The starting design is a nanobody (VHH) modelled against the bacterial transcriptional antiterminator Rof. All structures and binding effects here are predictions from computer-generated interfaces, not measurements.

Target sequence: MSHPSDPYTPINCEFHDVLEATATRRTEAVIRFLDDDGATQERETRIVTLSARDGVEYAELGTGERIRLDRLIAVGGSVLADFAPPA

Starting binder: EVQLVESGGGLVQPGGSLTLSCAASGSSSHIIAMAWYRQAPGKKRELVAGINILDMTRYMDSVKGRFTISRDNAKNSVYLQMNSLRAEDTAVYYCAAEMIDRRGSLYTYWGQGTLVTVSS

Modelled complex:
């Protein structure tokens, strides 16, 4: 039985704090992420808000796109991979 | 510096199989995605298959069901299993890697290519 979406893995909480700060500042940033097809994308926009549904967290962008937090690559020079999960 | 080393190309009969390998080495940033492209004489380089850090895969239509891309994160390597090869699969196959540095800049690196010839 196929599943319609990938399992969600919560992100590093310090990176989550970067996202919250970015949303609060309401300033445009370069946001890099993996889209639903698995391709890398870039937007120069703001994060309008962070939201959650059924344990999955999203960044709602000024473009109208809603991006799962675990598909983010970088926001304004902060790289998710540098905030690697604790062992 | 980042280096991509491809291997596994060669001459194979139609209907045969080959496995291509590509290993990324050198002082480097984080790998976001790796892919195989191919270029036949007189044609544009085209995406064959890609895989990213979340294990999401993409394939060109003509290879779906015949080719399988996979990765080994510990070895910074990507593999392309090519089955049911056809003459039209003859091309130079190139490994590509997308990497992000500490400043959030994205770069693409390319290997030198490995030749696959499908001929009787």
């Amino acid at each position: 039985m196929s599943h319609p979406s990938d399992p969600y893995t919560p992100i590093n909480c310090e990176f989550h704090d970067v996202l919250e700060a970015t949303a609060t500042r309401r300033t445009e940033a370069v946001i890099r992420f993996l889209d639903d097809d698995g391709a890398t994308q870039e937007r120069e926009t703001r994060i309008v808000t962070l939201s959650a549904r059924d344990g999955v967290e999203y960044a709602e962008l000024g473009t109208g796109e809603r991006i799962r937090l675990d598909r983010l690559i970088a926001v304004g020079g902060s790289v998710l991979a540098d905030f690697a999960p604790p062992a | 510096e980042v280096q991509l080393v491809e291997s596994g190309g060669g001459l194979v009969q139609p209907g045969g199989s080959l496995t291509l390998s590509c290993a990324a080495s050198g002082s480097s940033s984080h790998i976001i995605a790796m892919a195989w492209y191919r270029q036949a004489p007189g044609k544009k380089r085209e995406l064959v298959a890609g895989i990213n850090i979340l294990d999401m895969t993409r394939y060109m239509d003509s290879v779906k069901g015949r080719f399988t891309i996979s990765r080994d994160n510990a070895k910074n390597s990507v593999y392309l299993q090519m089955n049911s090869l056809r003459a039209e699969d003859t091309a130079v196959y190139y490994c590509a890697a997308e990497m992000i540095d500490r400043r959030g800049s994205l770069y693409t690196y390319w290997g030198q290519g490995t030749l696959v010839t499908v001929s009787s």

Residues are numbered sequentially along each chain, not by an antibody scheme. All three binding loops reach the target. In CDR1, His30 rests on Rof's Ala81 and hydrogen-bonds to its Asp82, while Ile32 meets target Ile73. In CDR2, Asn52, Leu54, Met56 and Arg58 cover target Leu34, Arg71 and the Asp36 to Gly38 loop. In CDR3, Ile100 lies against target Ile73 and Val79, while Glu98, Gly104 and Leu106 engage the strand surface at target Arg32 and Thr40.

Each variant makes one substitution in the parent sequence, meaning the best design so far, and is compared with it.

## Variant 1: Ile100Phe

The Ile100Phe variant is predicted to bind far worse. In the parent sequence, Ile100 of CDR3 sits against two hydrophobic target residues, Ile73 and Val79. With phenylalanine, the binder cannot be placed reliably. The ring is also hydrophobic, so its size or shape is the likely problem.

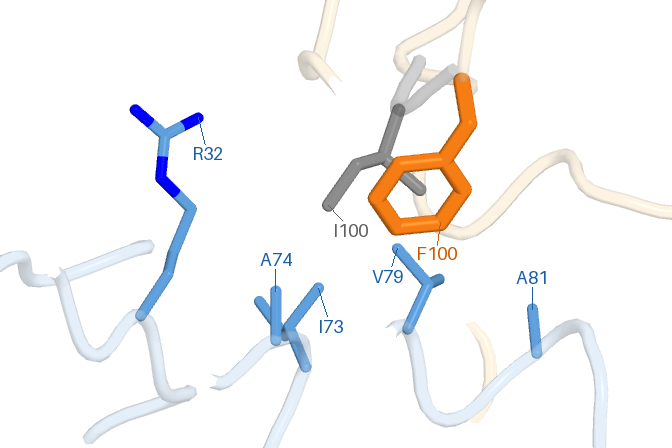
Ile100Phe near target Ile73 and Val79, with the old side chain gray, the new one orange and target residues blue. Here and below, any dashes link polar atoms that lie close in one sampled model; the text goes by what most predictions agree on, which may be fewer bonds.

## Variant 2: Arg102Phe

With Arg102Phe in place, predicted binding falls steeply. Arg102 in CDR3 only grazes target Gly77, Val79 and Asp82, yet the variant has no dependable binding geometry. Losing a positive charge near the target's aspartate may matter, but such light contacts do not explain so large a loss.

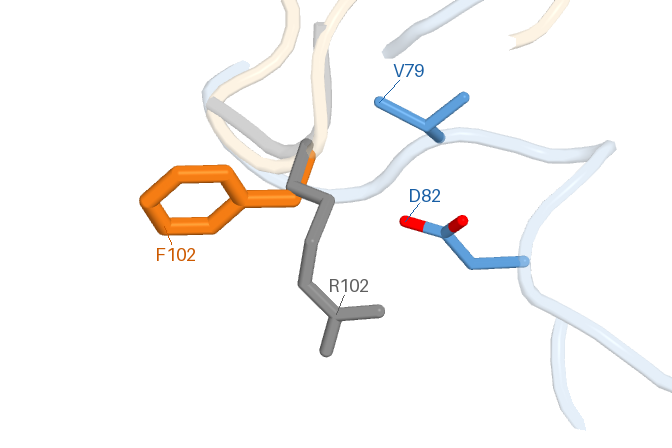
Arg102Phe beside target Val79 and Asp82.

## Variant 3: Ile32Val

Computed for Ile32Val: tighter binding to the target. This CDR1 side chain lies against target Ile73 both before and after losing a methyl group, and binder Glu98 gains packing against target Thr40. The smaller residue may let the neighbouring loops settle closer. Val32 joins the parent sequence.

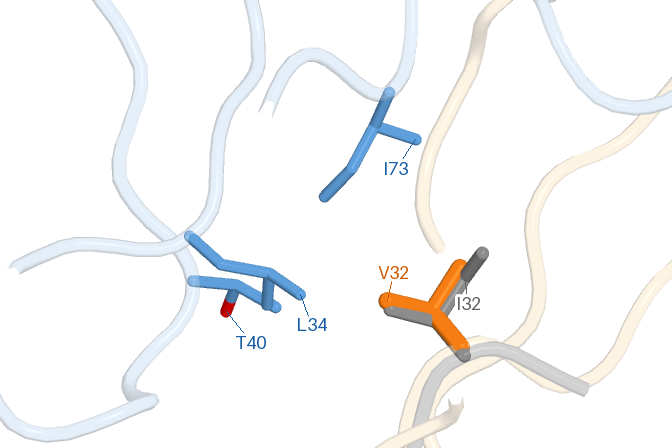
Ile32Val with target Leu34, Thr40 and Ile73.

## Variant 4: Met56His

The Met56His variant is expected to bind much more weakly. Met56 in CDR2 lies along the target loop at Asp36 and Gly38, whereas histidine yields no trustworthy arrangement of the complex. A flexible methionine can probably follow this loop in a way that a rigid, polar ring cannot.

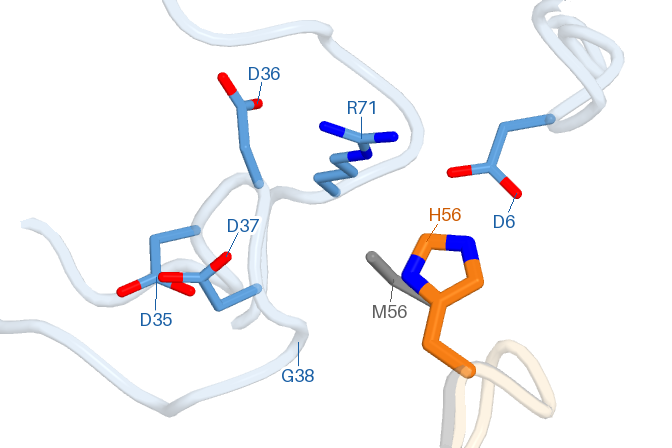
Met56His laid onto the parent's pose, with target Asp36, Asp37, Gly38 and Arg71.

## Variant 5: Arg103Tyr

With Arg103Tyr in place, modelled binding stays about level. Arg103 in CDR3 brushes target Gly76 and Gly77, and tyrosine adds only a faint touch on target Val79. Neither side chain appears to contribute much, and the parent sequence keeps arginine.

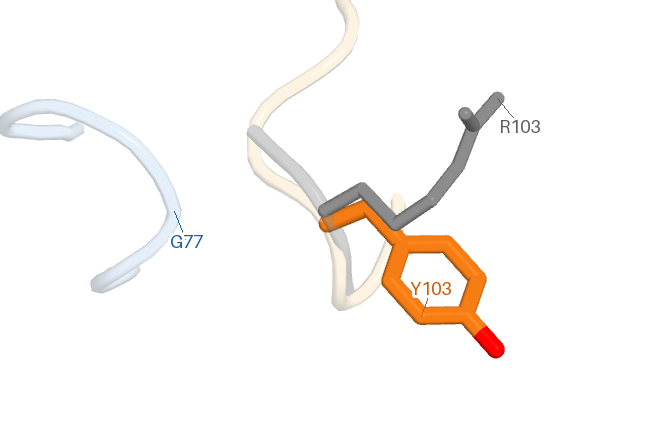
Arg103Tyr next to target Gly77.

## Variant 6: His30Thr

Computed for His30Thr: weaker binding to the target. Threonine preserves the CDR1 contact with target Ala81 but loses the hydrogen bond to target Asp82. Its hydroxyl can donate such a bond in principle, but the side chain is probably too short to reach.

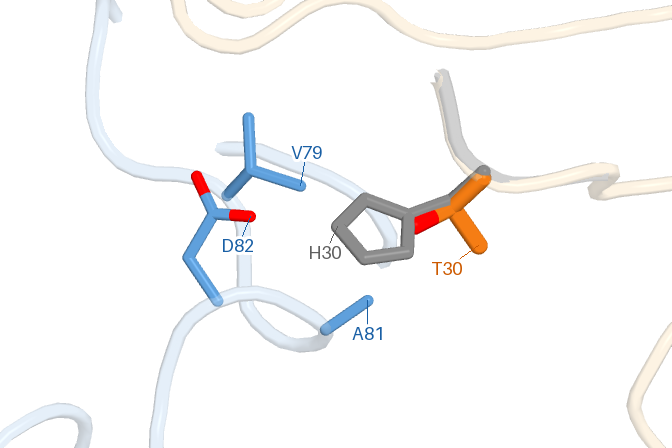
His30Thr with target Val79, Ala81 and Asp82.

## Variant 7: Leu106Gly

For Leu106Gly, the prediction is far poorer binding. Leu106 in CDR3 covers the target strand residues Arg32 and Thr40, and without it the binder's placement becomes uncertain. Glycine removes the packing side chain and frees the backbone, and either effect could contribute.

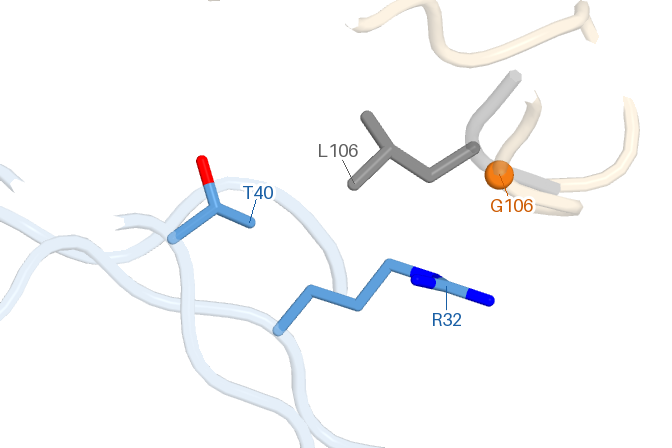
Leu106Gly opposite target Arg32 and Thr40.

## Variant 8: Arg58Gln

With Arg58Gln in place, computed binding drops sharply. In the current parent, Arg58 of CDR2 lightly touches target Asp37 and Ala39. Glutamine holds no lasting contact, and binder Glu98 loses its packing on target Thr40. Arginine may supply attraction to the acidic target loop, which does not require close packing.

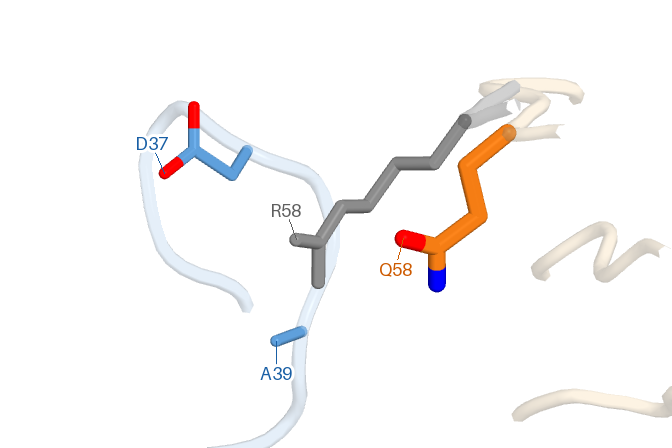
Arg58Gln near target Asp37 and Ala39.

## Variant 9: Ala33Thr

Computed for Ala33Thr: stronger binding to the target. Ala33 in CDR1 makes no consistent contact, while threonine just reaches target Leu34, Gly38 and Thr40. It may fill a small gap, although these light contacts leave the reason uncertain. Thr33 is carried forward alongside Val32.

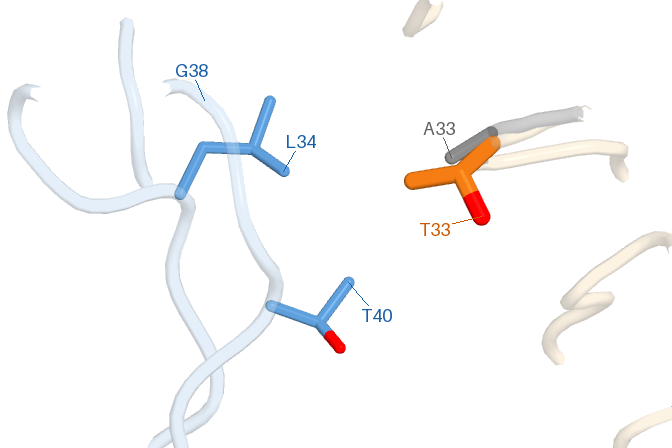
Ala33Thr with target Leu34, Gly38 and Thr40.

## Variant 10: His30Met

The His30Met variant binds worse in the prediction. Methionine gives up histidine's contacts with target Ala81 and Asp82 and lies instead on target Phe83, Ala84 and Pro85. Binder Ile53 and Arg102 also gain packing in that region, but binder Val32 and Ile100 both come off target Ile73. The new contacts apparently do not repay the lost hydrogen bond and hydrophobic packing.

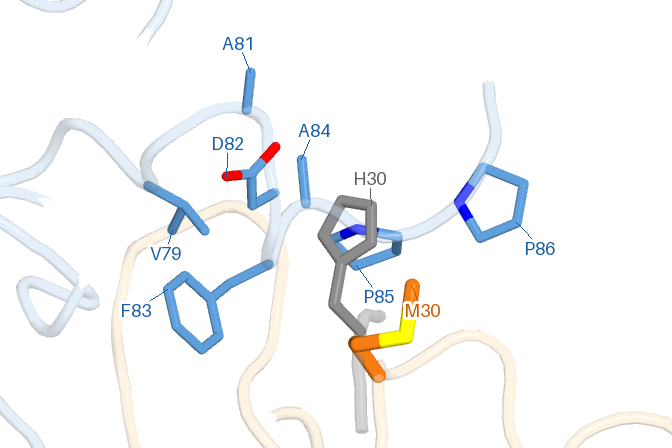
His30Met with target Val79 and the stretch from Ala81 to Pro86.

## Variant 11: Arg58Val

With Arg58Val in place, predicted binding falls a long way. Binder Arg58 now rests on target Ala39, whereas valine makes no stable contact, and binder Met56 loses its packing on target Asp36. Both a polar and a hydrophobic replacement fare badly here, suggesting that arginine's length, charge or both are needed.

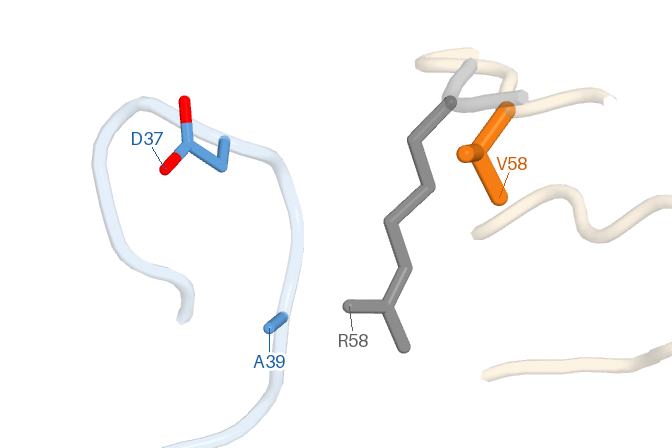
Arg58Val near target Asp37 and Ala39.

## Variant 12: Ile100Val

Computed for Ile100Val: essentially unaltered binding. Valine keeps the CDR3 contacts with target Ile73 and Val79. Set beside the phenylalanine result, this suggests that the patch accepts a slightly smaller branched side chain much more readily than a large ring. The parent sequence retains Ile100.

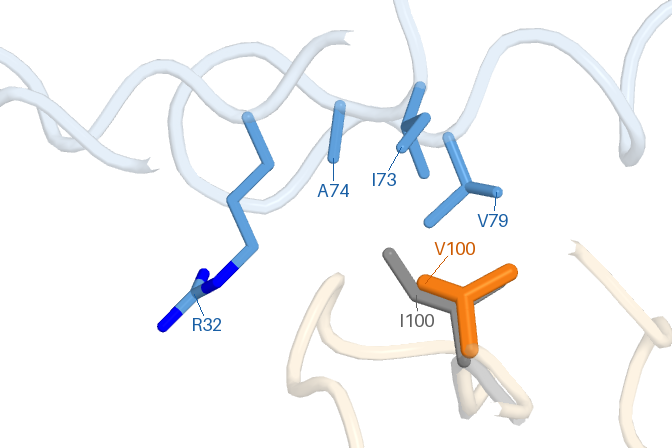
Ile100Val with target Arg32, Ile73, Ala74 and Val79.

## Variant 13: Ile53Arg

The Ile53Arg variant is predicted to bind about as well as the parent sequence. Ile53 in CDR2 skims target Leu34, while arginine hydrogen-bonds to the backbone of target Asp70 and Leu72. The cost of desolvating and ordering a long, charged side chain may cancel that gain. Ile53 stays.

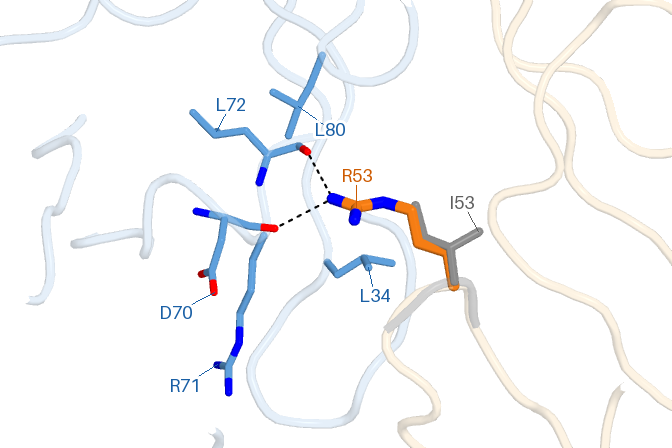
Ile53Arg with target Leu34, Asp70, Arg71 and Leu72.

## Variant 14: Asn52Ser

With Asn52Ser in place, modelled binding rises. Both side chains sit against target Leu34, but serine lacks asparagine's hydrogen bond to the backbone of target Gly38. The contacts alone do not explain the improvement; perhaps a smaller residue lets CDR2 fit with less strain. Ser52 enters the parent sequence.

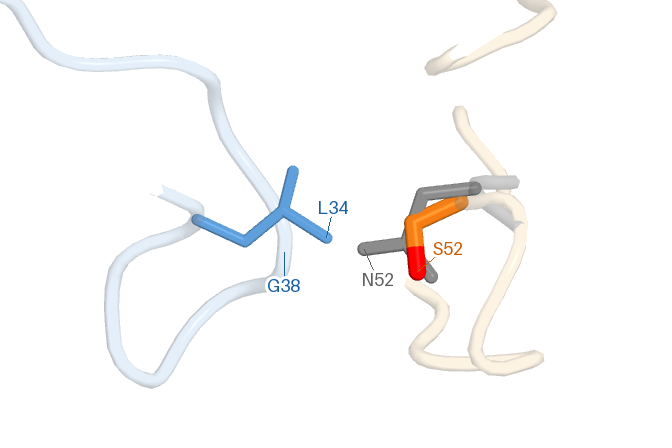
Asn52Ser beside target Leu34 and Gly38.

## Variant 15: Ile53Arg with Ser52 present

Computed for Ile53Arg in this new background: little change in binding. Arginine again trades a glancing contact with target Leu34 for hydrogen bonds to the backbone of target Asp70 and Leu72. This time binder Met56 also loses its packing on target Asp36. The substitution is not kept.

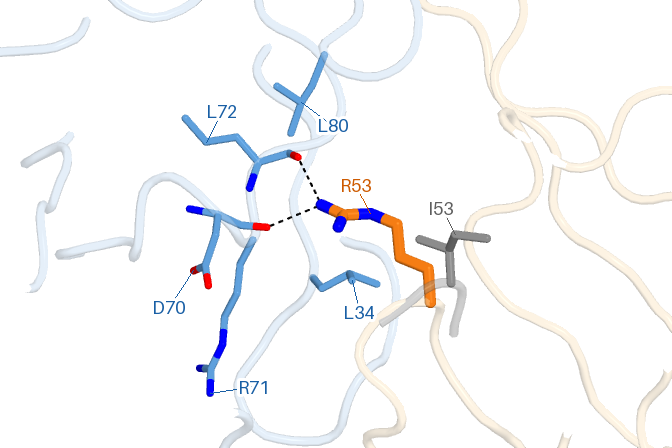
Ile53Arg in the Ser52 parent, with target Leu34, Asp70, Leu72 and Leu80.

## Variant 16: Ile100Val with Ser52 present

The Ile100Val variant is again expected to bind about the same. Either side chain covers target Ile73 and Val79, so isoleucine's extra methyl group seems dispensable in both backgrounds. Ile100 remains.

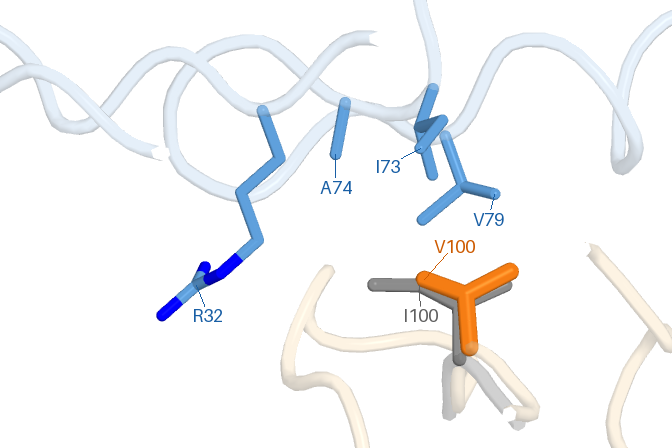
Ile100Val in the Ser52 parent, near target Ile73 and Val79.

## The resulting design

The best design is Ile32Val + Ala33Thr + Asn52Ser. It is predicted to bind far better than the start, and its interface is modelled with confidence.

Final binder: EVQLVESGGGLVQPGGSLTLSCAASGSSSHIVTMAWYRQAPGKKRELVAGISILDMTRYMDSVKGRFTISRDNAKNSVYLQMNSLRAEDTAVYYCAAEMIDRRGSLYTYWGQGTLVTVSS

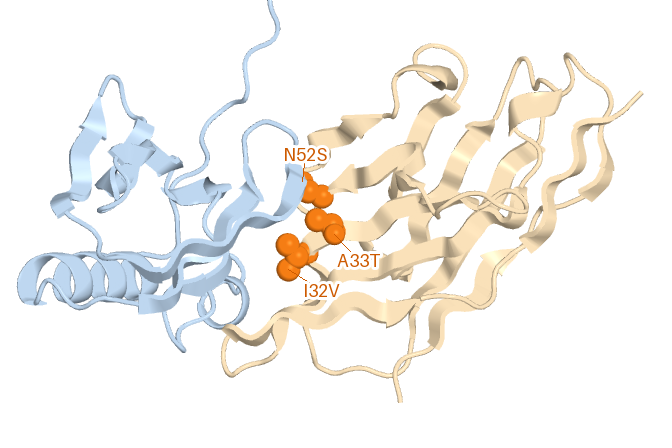
The whole final complex, with Rof pale blue, the binder pale orange and the side chains that differ from the start as orange spheres.

The predictions favor a binder that covers Rof's hydrophobic Leu34, Ile73 and Val79 with compact side chains: valine at binder position 32, serine at 52, and isoleucine or valine at 100, with threonine nearby at 33. Around these, they favor His30 for its hydrogen bond to target Asp82, flexible Met56 and long, positive Arg58 along the target's acidic loop, and hydrophobic Leu106 over target Arg32 and Thr40. Binder Leu54, Glu98 and Gly104 also hold contacts, though no variant tests them.

The changes to avoid, by these predictions, are phenylalanine at binder position 100 or 102, histidine at 56, glycine at 106, and giving up His30 or Arg58. Positions 53 and 103 tolerate the replacements tried, but their added contacts bring no clear computed gain. This target appears to respond best to small adjustments of side-chain size around its Leu34 and Ile73, with the surrounding polar and charged binder residues left in place.